# Reading a minibinder interface through its mutations

The target is a putative thioesterase domain-containing protein from Nevskiaceae.

Target sequence: MTPDAYTDYLHREIPLTAAMGVRVLRRLPGEVEIAAPLAPNLNVHGTAFAGSLATLGLICGWIALDTALRDAGLKAHLVAQKSECAFLAPATQELHASARLPADEWTHFATTLRHKGRARIGVVTEIRAGDTQAVTHTGTYAARL

Starting binder sequence: DFKEELEKAADKILAEGSENFLKDLQKIIDKAFDYAKKHDSEEEEEIIAIAKKIVSAAIDERLAEERQN

A model of the two together, with the target as the first chain:
Amino acid sequence: MTPDAYTDYLHREIPLTAAMGVRVLRRLPGEVEIAAPLAPNLNVHGTAFAGSLATLGLICGWIALDTALRDAGLKAHLVAQKSECAFLAPATQELHASARLPADEWTHFATTLRHKGRARIGVVTEIRAGDTQAVTHTGTYAARL
Amino acid sequence: DFKEELEKAADKILAEGSENFLKDLQKIIDKAFDYAKKHDSEEEEEIIAIAKKIVSAAIDERLAEERQN
């Protein structure tokens, strides 16, 4: 599935992502980059809304896991359990979120999921606006077959 | 020598450039579970840990190649 096709899928299945203007830029098993424009995600001060930043971080980690699960041939219910943001600086440009699954953490998660039917994993997503690191997001996700 | 068998399997998967790379690598984990079951349950954790390290290294190598392209 190309990044554009996945973006369309994402907008259909999670309509809030369309309202936020989320687009998938790059999608590899264990590595994902997404973007969102600033305009629909503004706060009352003219910088990025904290709720949009938290949502973008949580979705990015979810897409990284969904992508890897699809490549692994695992049909799983994947849900978020925890969402944590460190808001490091105001974001005043287009938002870019990226997540990488450490290979050892993914391998353990996938092995546990296949053999026990359930597994949990944490994903760190970095959100940038231009050269500014705006958010470090940590999501905890649970999957079951 | 079982470790060498797994390493060769991972190298083959890397060389083939499979579209289902992670799925193919999980077969290496399956081989390790099967081997441990047949030979000695006391060493199962060690055998699986070896397989996990081999799979993780293959993932890292594949992603490094993908980033360069």
């Amino acid at each position: 599935m190309t990044p554009d096709a996945y973006t369309d899928y994402l907008h259909r299945e999670i309509p809030l992502t369309a309202a936020m203007g989320v687009r998938v830029l790059r999608r590899l098993p264990g590595e994902v980059e997404i973007a969102a424009p600033l305009a629909p995600n503004l706060n009352v001060h003219g910088t990025a809304f904290a709720g949009s930043l938290a949502t973008l971080g949580l979705i990015c980690g979810w897409i990284a896991l969904d992508t890897a699960l699809r490549d692994a041939g695992l049909k799983a219910h994947l849900v978020a359990q925890k969402s944590e943001c460190a808001f490091l600086a105001p974001a005043t440009q287009e938002l870019h979120a990226s997540a990488r699954l450490p290979a050892d953490e993914w391998t353990h998660f996938a092995t546990t999921l296949r053999h026990k039917g359930r597994a949990r994993i944490g994903v760190v997503t970095e959100i940038r606006a231009g050269d500014t690191q705006a958010v470090t997001h940590t999501g905890t996700y649970a999957a079951r077959l | 020598d079982f470790k060498e068998e797994l390493e060769k399997a991972a190298d083959k998967i890397l060389a083939e450039g499979s579209e289902n790379f992670l799925k193919d690598l999980q077969k290496i984990i399956d081989k390790a579970f099967d081997y441990a079951k047949k030979h000695d349950s006391e060493e199962e954790e060690e055998i699986i840990a070896i397989a996990k390290k081999i799979v993780s290294a293959a993932i890292d190598e594949r992603l490094a190649e993908e980033r360069q392209n």

All structures and outcomes here are computed, not measured: each effect reflects how a model rates the interface it predicts.

## Helix 2 and the loop before it

What happens when the binder has serine in place of Gln26 and isoleucine in place of Asp60?

Result: The variant is a far poorer predicted binder than the starting design, which remains the running best. Gln26, on helix 2, rests against the target's Arg114, while Asp60, on helix 3, only grazes the target's Ala103. The variant cannot be placed reliably on the target. Serine may be too short to reach Arg114, but either mutation could be responsible.

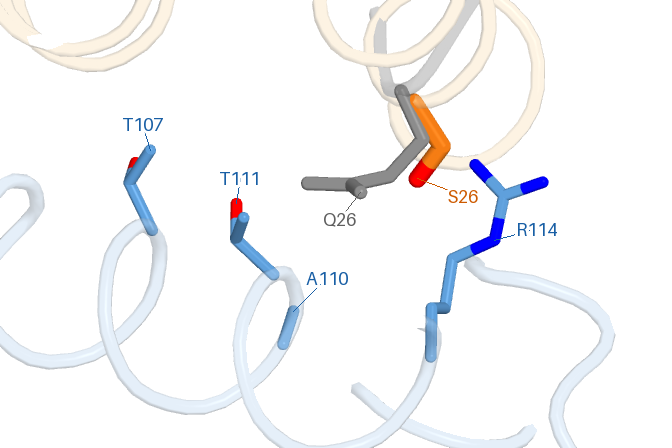
Serine in place of Gln26, overlaid on the earlier pose, with the old side chain gray, the new one orange, and target residues Thr107, Ala110, Thr111 and Arg114 blue. Here and below, any dashes link polar atoms that lie close in one sampled model; only those that persist from model to model count as bonds in the text.

How does the binder fare with serine in place of Asn20 and glutamate in place of Phe21?

Result: It becomes a much poorer predicted binder, with no dependable docking position. In the running best, loop residue Asn20 brushes the target's Asp71, and the backbone of Phe21 hydrogen-bonds to it. A glutamate so near that aspartate might be repelled, though its effect is not isolated.

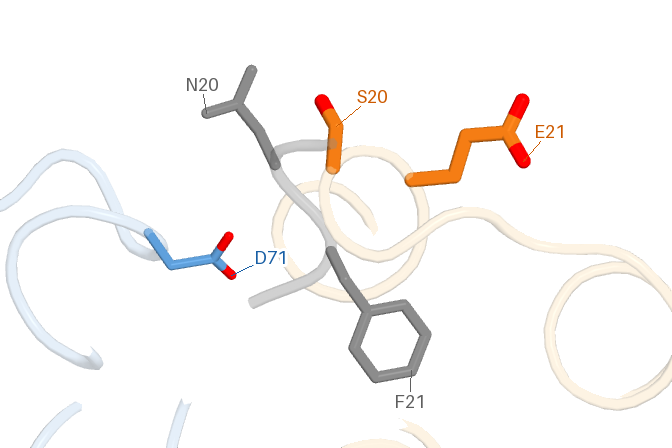
Serine in place of Asn20 and glutamate in place of Phe21, overlaid on the earlier pose beside the target's Asp71.

What does glutamate in place of Asp30 do on its own?

Result: This mutation makes a far poorer predicted binder. Asp30, on helix 2, forms a salt bridge with the target's Arg114, whereas the variant has no trustworthy pose. Glutamate keeps the charge and adds one methylene group, which suggests that charge alone is not enough here.

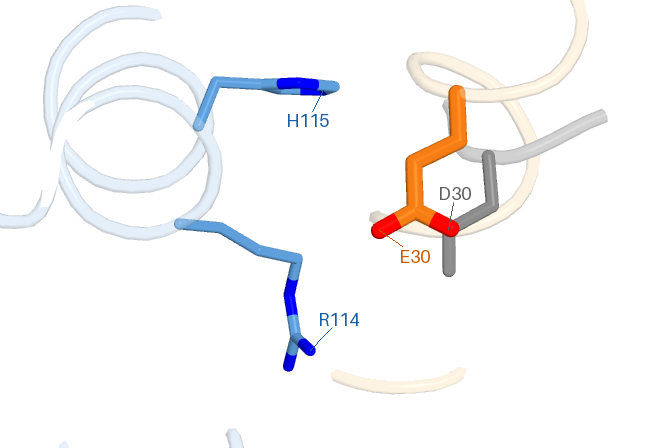
Glutamate in place of Asp30, with the target's Arg114 and His115.

## Across helices 2 and 3

What follows from threonine in place of Asn20 and histidine in place of Leu63?

Result: A much poorer predicted binder emerges, and its placement is uncertain. Both original residues make only glancing contact, Asn20 with the target's Asp71 and Leu63 with the target's Leu28 and Pro29. Such light contacts do not explain so large a loss.

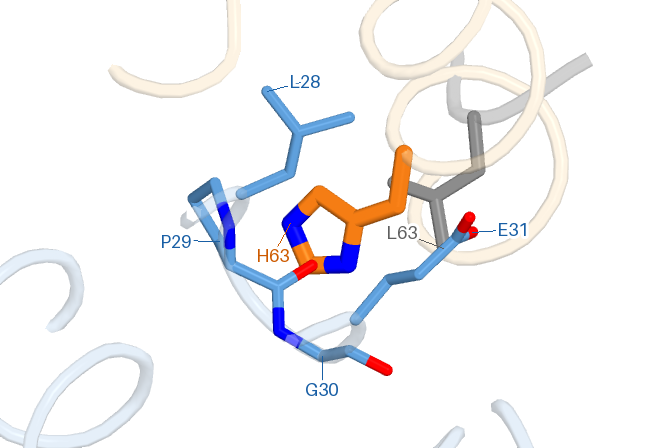
Histidine in place of Leu63, overlaid on the earlier pose near the target's Leu28, Pro29 and Glu31.

How does helix 2 respond to leucine in place of Ile29 and asparagine in place of Asp30?

Result: The pair gives a far poorer predicted binder that lacks a reliable pose. Beforehand, Ile29 sits against the target's Thr111 and Asp30 pairs with the target's Arg114. Asparagine is about the size of aspartate but neutral, so position 30 may need both the size and the charge of aspartate. The leucine could also contribute.

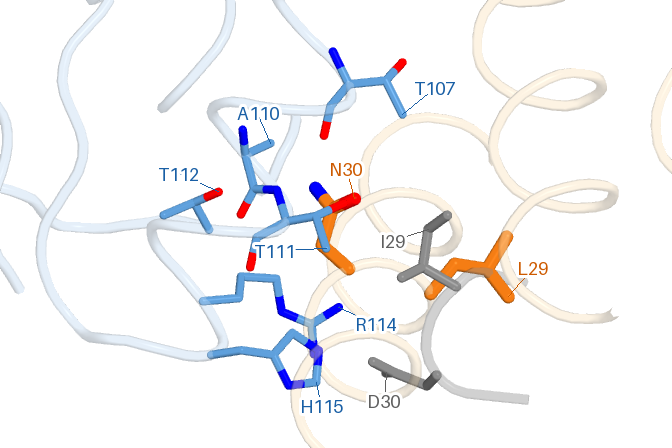
Leucine in place of Ile29 and asparagine in place of Asp30, overlaid on the earlier pose near the target's Thr111, Arg114 and His115.

What is the effect of asparagine in place of Phe21 with phenylalanine in place of Arg67?

Result: This is a much poorer predicted binder, which the model cannot dock with confidence. Arg67, near the end of helix 3, forms a salt bridge with the target's Glu31 despite lying close to the target's positively charged Arg100. Phenylalanine would remove both that repulsion and the bridge, perhaps a costly trade. The mutation at Phe21, whose backbone bonds to the target's Asp71, may share the blame.

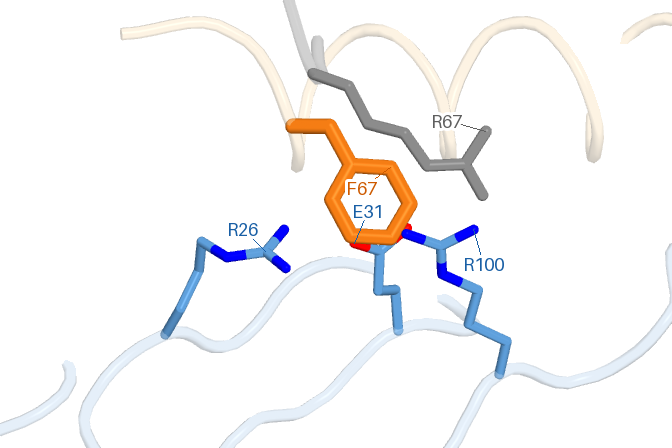
Phenylalanine in place of Arg67, overlaid on the earlier pose near the target's Arg26, Glu31 and Arg100.

What happens with glutamate in place of Lys52, on helix 3?

Result: The variant is a better predicted binder and becomes the running best, so Glu52 is carried forward. Lys52 lies against the target's Thr107 and Thr111 and hydrogen-bonds to its His108. Glu52 packs against all three and hydrogen-bonds to both His108 and Thr111. A carboxylate is a good acceptor for histidine and threonine donors, which may explain the gain. The binder's Gln26 also acquires a hydrogen bond to the backbone of the target's Ala72.

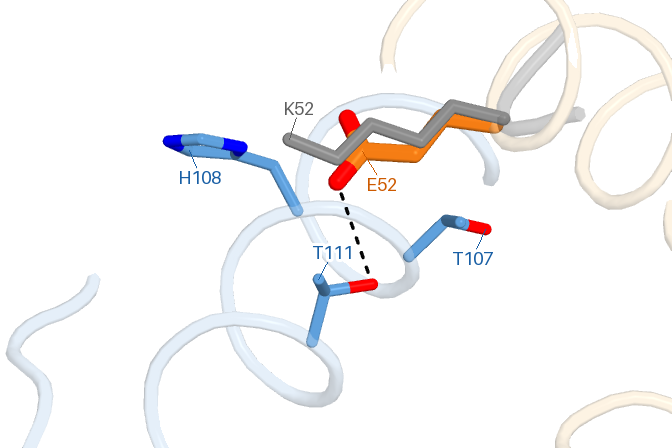
Glutamate in place of Lys52, with the target's Thr107, His108 and Thr111.

How does this running best take phenylalanine in place of Asp30?

Result: It turns into a far poorer predicted binder. The ring lies against the target's Arg114, but the salt bridge is gone, as is the bond from the binder's Gln26 to the target's Ala72. Packing against this arginine appears to be no substitute for a short acidic partner.

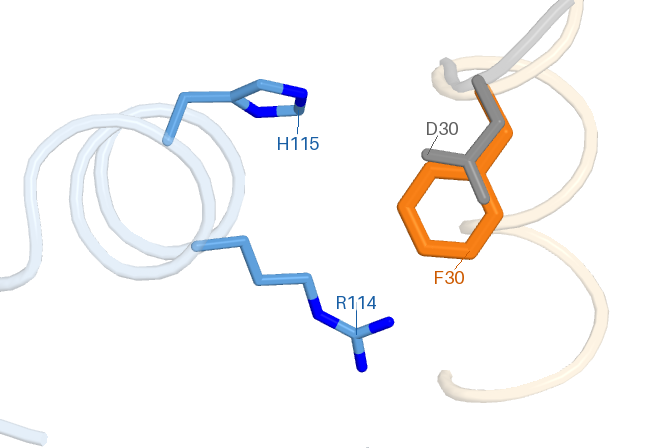
Phenylalanine in place of Asp30, with the target's Arg114 and His115.

What about lysine in place of Phe21 together with isoleucine in place of Gln26?

Result: The combination is a poorer predicted binder. Position 21 only skims the target's Asp71, before and after. Ile26 contacts the target's Thr107, Ala110 and Arg114, but its hydrocarbon side chain cannot keep glutamine's hydrogen bond to Ala72. Elsewhere, the binder's Glu52 and Ser56 lose their bonds to the target's Thr111 and Thr107, respectively. These losses may outweigh a new bond from Asp30 to the target's His115 and new packing of Leu63 on the target's Pro29.

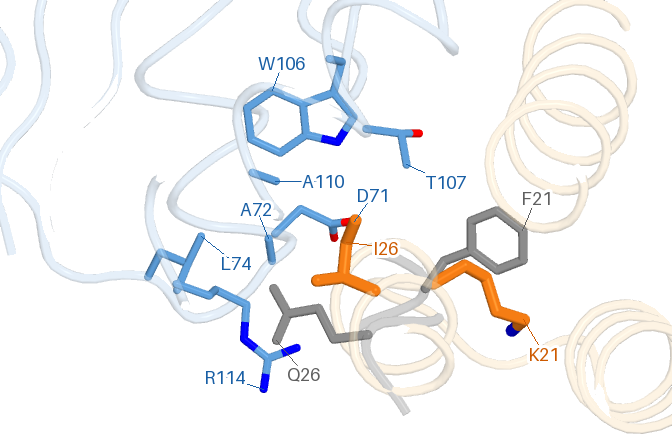
Isoleucine in place of Gln26 and lysine in place of Phe21, with target residues including Asp71, Ala72, Thr107 and Arg114.

What do alanine in place of Ser56 and leucine in place of Glu66 do on helix 3?

Result: Together they make a better predicted binder, and both join Glu52 in the running best. Ala56 keeps serine's packing on the target's Ala103 and Asp104 but gives up hydrogen bonds to the Ala103 backbone and to Thr107. Leu66 settles against the target's Leu28, which Glu66 hardly reaches. Nonpolar side chains plausibly suit the target's alanine and leucine, but neither mutation can be credited alone.

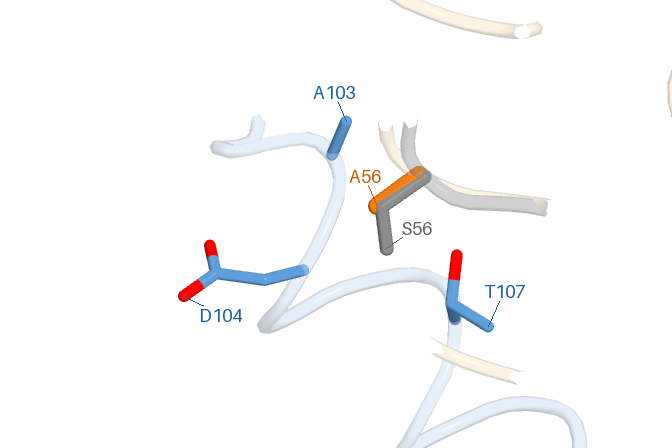
Alanine in place of Ser56, with the target's Ala103, Asp104 and Thr107.

How does a variant with tryptophan in place of Ile29 and phenylalanine in place of Glu52 compare?

Result: It is a much poorer predicted binder, with no convincing placement. Both original residues meet the target's Thr111, and Glu52 hydrogen-bonds to it and to His108. Phenylalanine cannot supply those bonds, and two aromatic side chains may crowd this stretch of target helix.

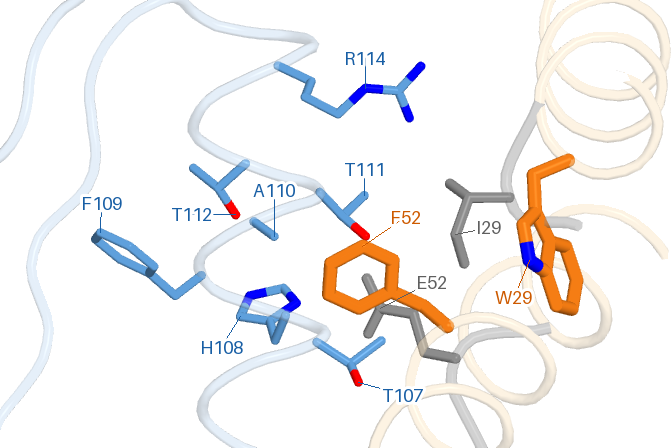
Tryptophan in place of Ile29 and phenylalanine in place of Glu52, overlaid on the earlier pose near the target's Thr107, His108 and Thr111.

## The connecting loop and its flanking helices

Does proline in place of Ser41 change the prediction?

Result: The variant is about as good a predicted binder as the running best, which keeps Ser41. Neither residue makes lasting contact with the target from this loop between helices 2 and 3, and proline's restricted backbone seems to be tolerated.

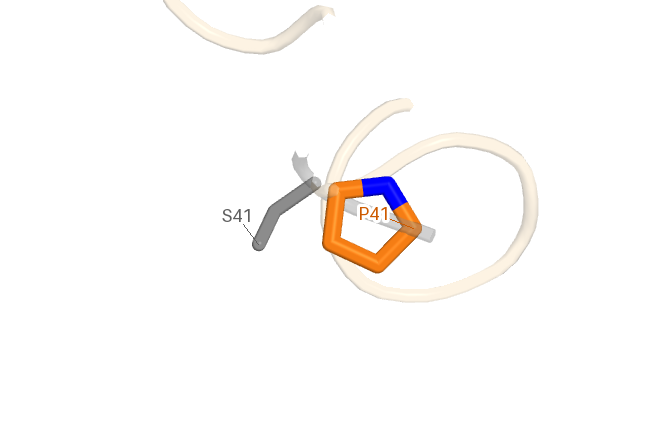
Proline in place of Ser41, with no target residue near enough to show.

What comes of valine in place of Lys23 and threonine in place of Glu52?

Result: These mutations yield a far poorer predicted binder. Val23 still touches the target's Ala72 but lacks the main-chain hydrogen bond with its Asp71. Thr52 retains only the contact with the target's Thr107, perhaps being too short to bond to His108 as lysine and glutamate both do. The binder's Leu22 also loses its packing on the target's Pro29 and Ala68 and its backbone bond to Asp71. Two patches are disturbed, and the share of each mutation is unknown.

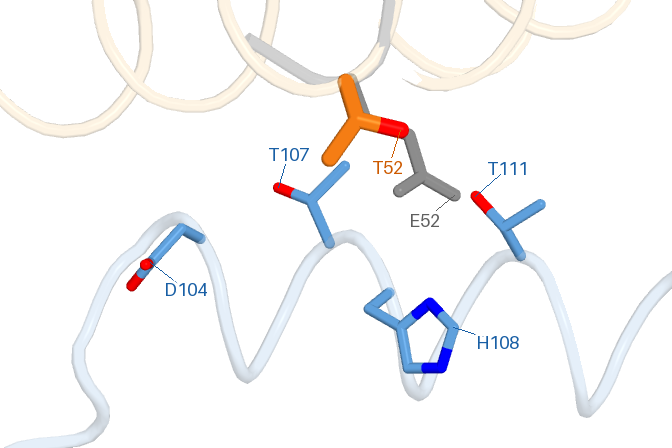
Threonine in place of Glu52, with the target's Asp104, Thr107, His108 and Thr111.

Where do threonine in place of Asn20 and methionine in place of Gln26 leave the design?

Result: It is a comparable predicted binder, and neither mutation is kept. Thr20 makes no steady contact, whereas Asn20 grazes the target's Asp71. Met26 stays against the target's Arg114 and exchanges the bond to Ala72 for packing on Ala110. The binder's Asp30 gains packing on Arg114 and a bond to the target's His115. Meanwhile, the binder's Leu22 loses its links to the target's Asp71 and Trp106, and Arg67 its packing on the target's Glu31. Gains and losses may roughly cancel.

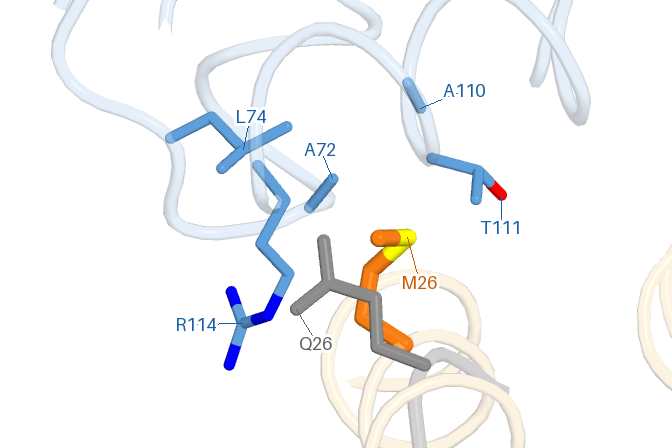
Methionine in place of Gln26, with target residues including Ala72, Ala110 and Arg114.

## Helix 1

What does reversing a charge, with glutamate in place of Lys8, do?

Result: The variant is neither a clearly better nor a clearly poorer predicted binder, so Lys8 stays. Neither side chain has a consistent target contact, which probably explains the indifference.

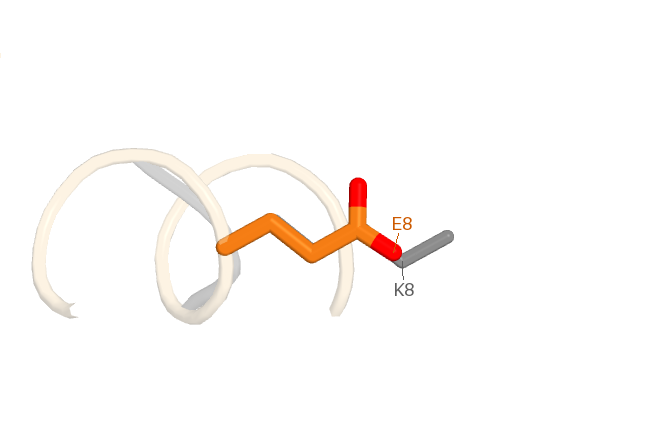
Glutamate in place of Lys8, with no target residue close enough to draw.

## Around the target's Pro29

How does helix 3 take threonine in place of Leu63 and lysine in place of Arg67?

Result: As a predicted binder, the variant is about level with the running best, which is retained. Thr63 only brushes the target's Pro29, where Leu63 packs, but the binder's Leu66 picks up that contact. Lys67 preserves the salt bridge with the target's Glu31 and touches its Leu28, suggesting that either positive residue can serve. The binder's Leu22 loses contacts with the target's Pro29, Asp71 and Trp106, at no evident net cost.

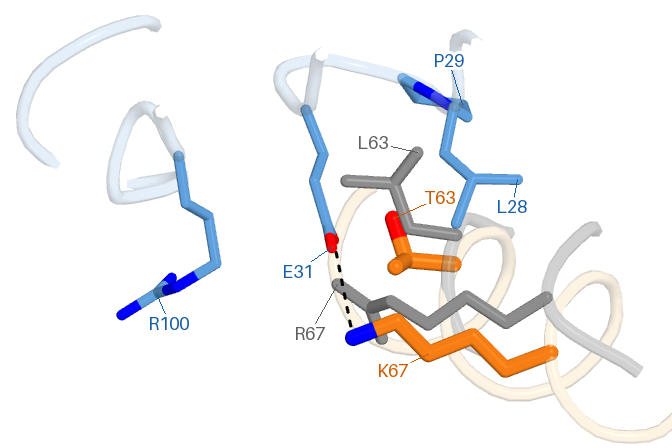
Threonine in place of Leu63 and lysine in place of Arg67, with the target's Leu28, Pro29, Glu31 and Arg100.

What happens with isoleucine in place of Leu22 and lysine in place of Ile29?

Result: The outcome is a much poorer predicted binder whose position on the target is unresolved. Leu22 nestles among the target's Pro29, Ala68, Asp71, Ala72 and Trp106, and isoleucine, which branches nearer the backbone, may fit less well. Lysine puts a charge where Ile29 packs on the target's Thr111. Either mutation could account for the loss.

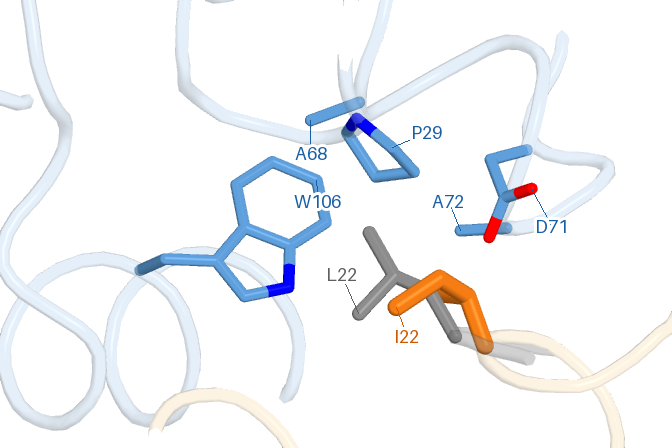
Isoleucine in place of Leu22, overlaid on the earlier pose among the target's Pro29, Ala68, Asp71, Ala72 and Trp106.

## The whole interface

The best design overall carries glutamate in place of Lys52, alanine in place of Ser56 and leucine in place of Glu66. It is a far better predicted binder than the starting design, and its interface is modelled with confidence.

Final binder sequence: DFKEELEKAADKILAEGSENFLKDLQKIIDKAFDYAKKHDSEEEEEIIAIAEKIVAAAIDERLAELRQN

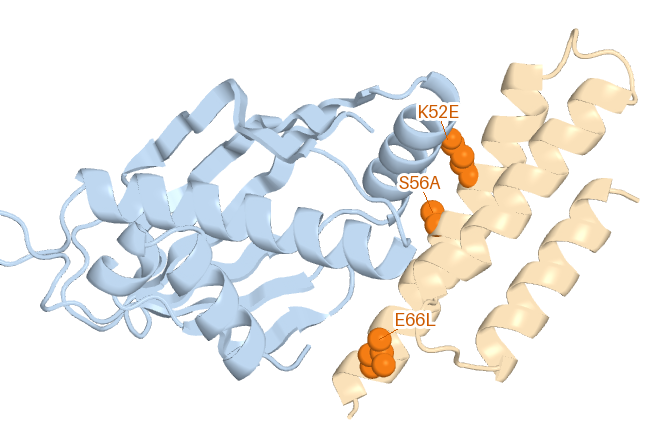
The final complex, with the target pale blue, the binder pale orange, and side chains that differ from the start as orange spheres.

Along the target helix bearing His108, Thr111 and Arg114, the predictions favor two acidic binder residues: aspartate at 30 for the salt bridge and glutamate at 52 for hydrogen bonds. Single mutations support both. The binder's Ile29, Phe33, Val55 and Ile59 add nonpolar packing along that helix, and position 26 seems to suit a long, flexible side chain such as glutamine or methionine.

Elsewhere, the favored binder sets Leu22 into a largely nonpolar patch and offers the backbone of residues 21 to 23 to the target's Asp71. Small Ala56 and hydrophobic Leu66 are favored as a pair, and arginine or lysine at 67 meets the target's Glu31.

The predictions argue against a longer, neutral or aromatic residue at binder position 30. With less certainty, because the mutations come in pairs, they also disfavor tryptophan or lysine at 29, threonine or phenylalanine at 52, serine or isoleucine at 26, replacing Phe21 or Leu22, and removing the positive charge at 67.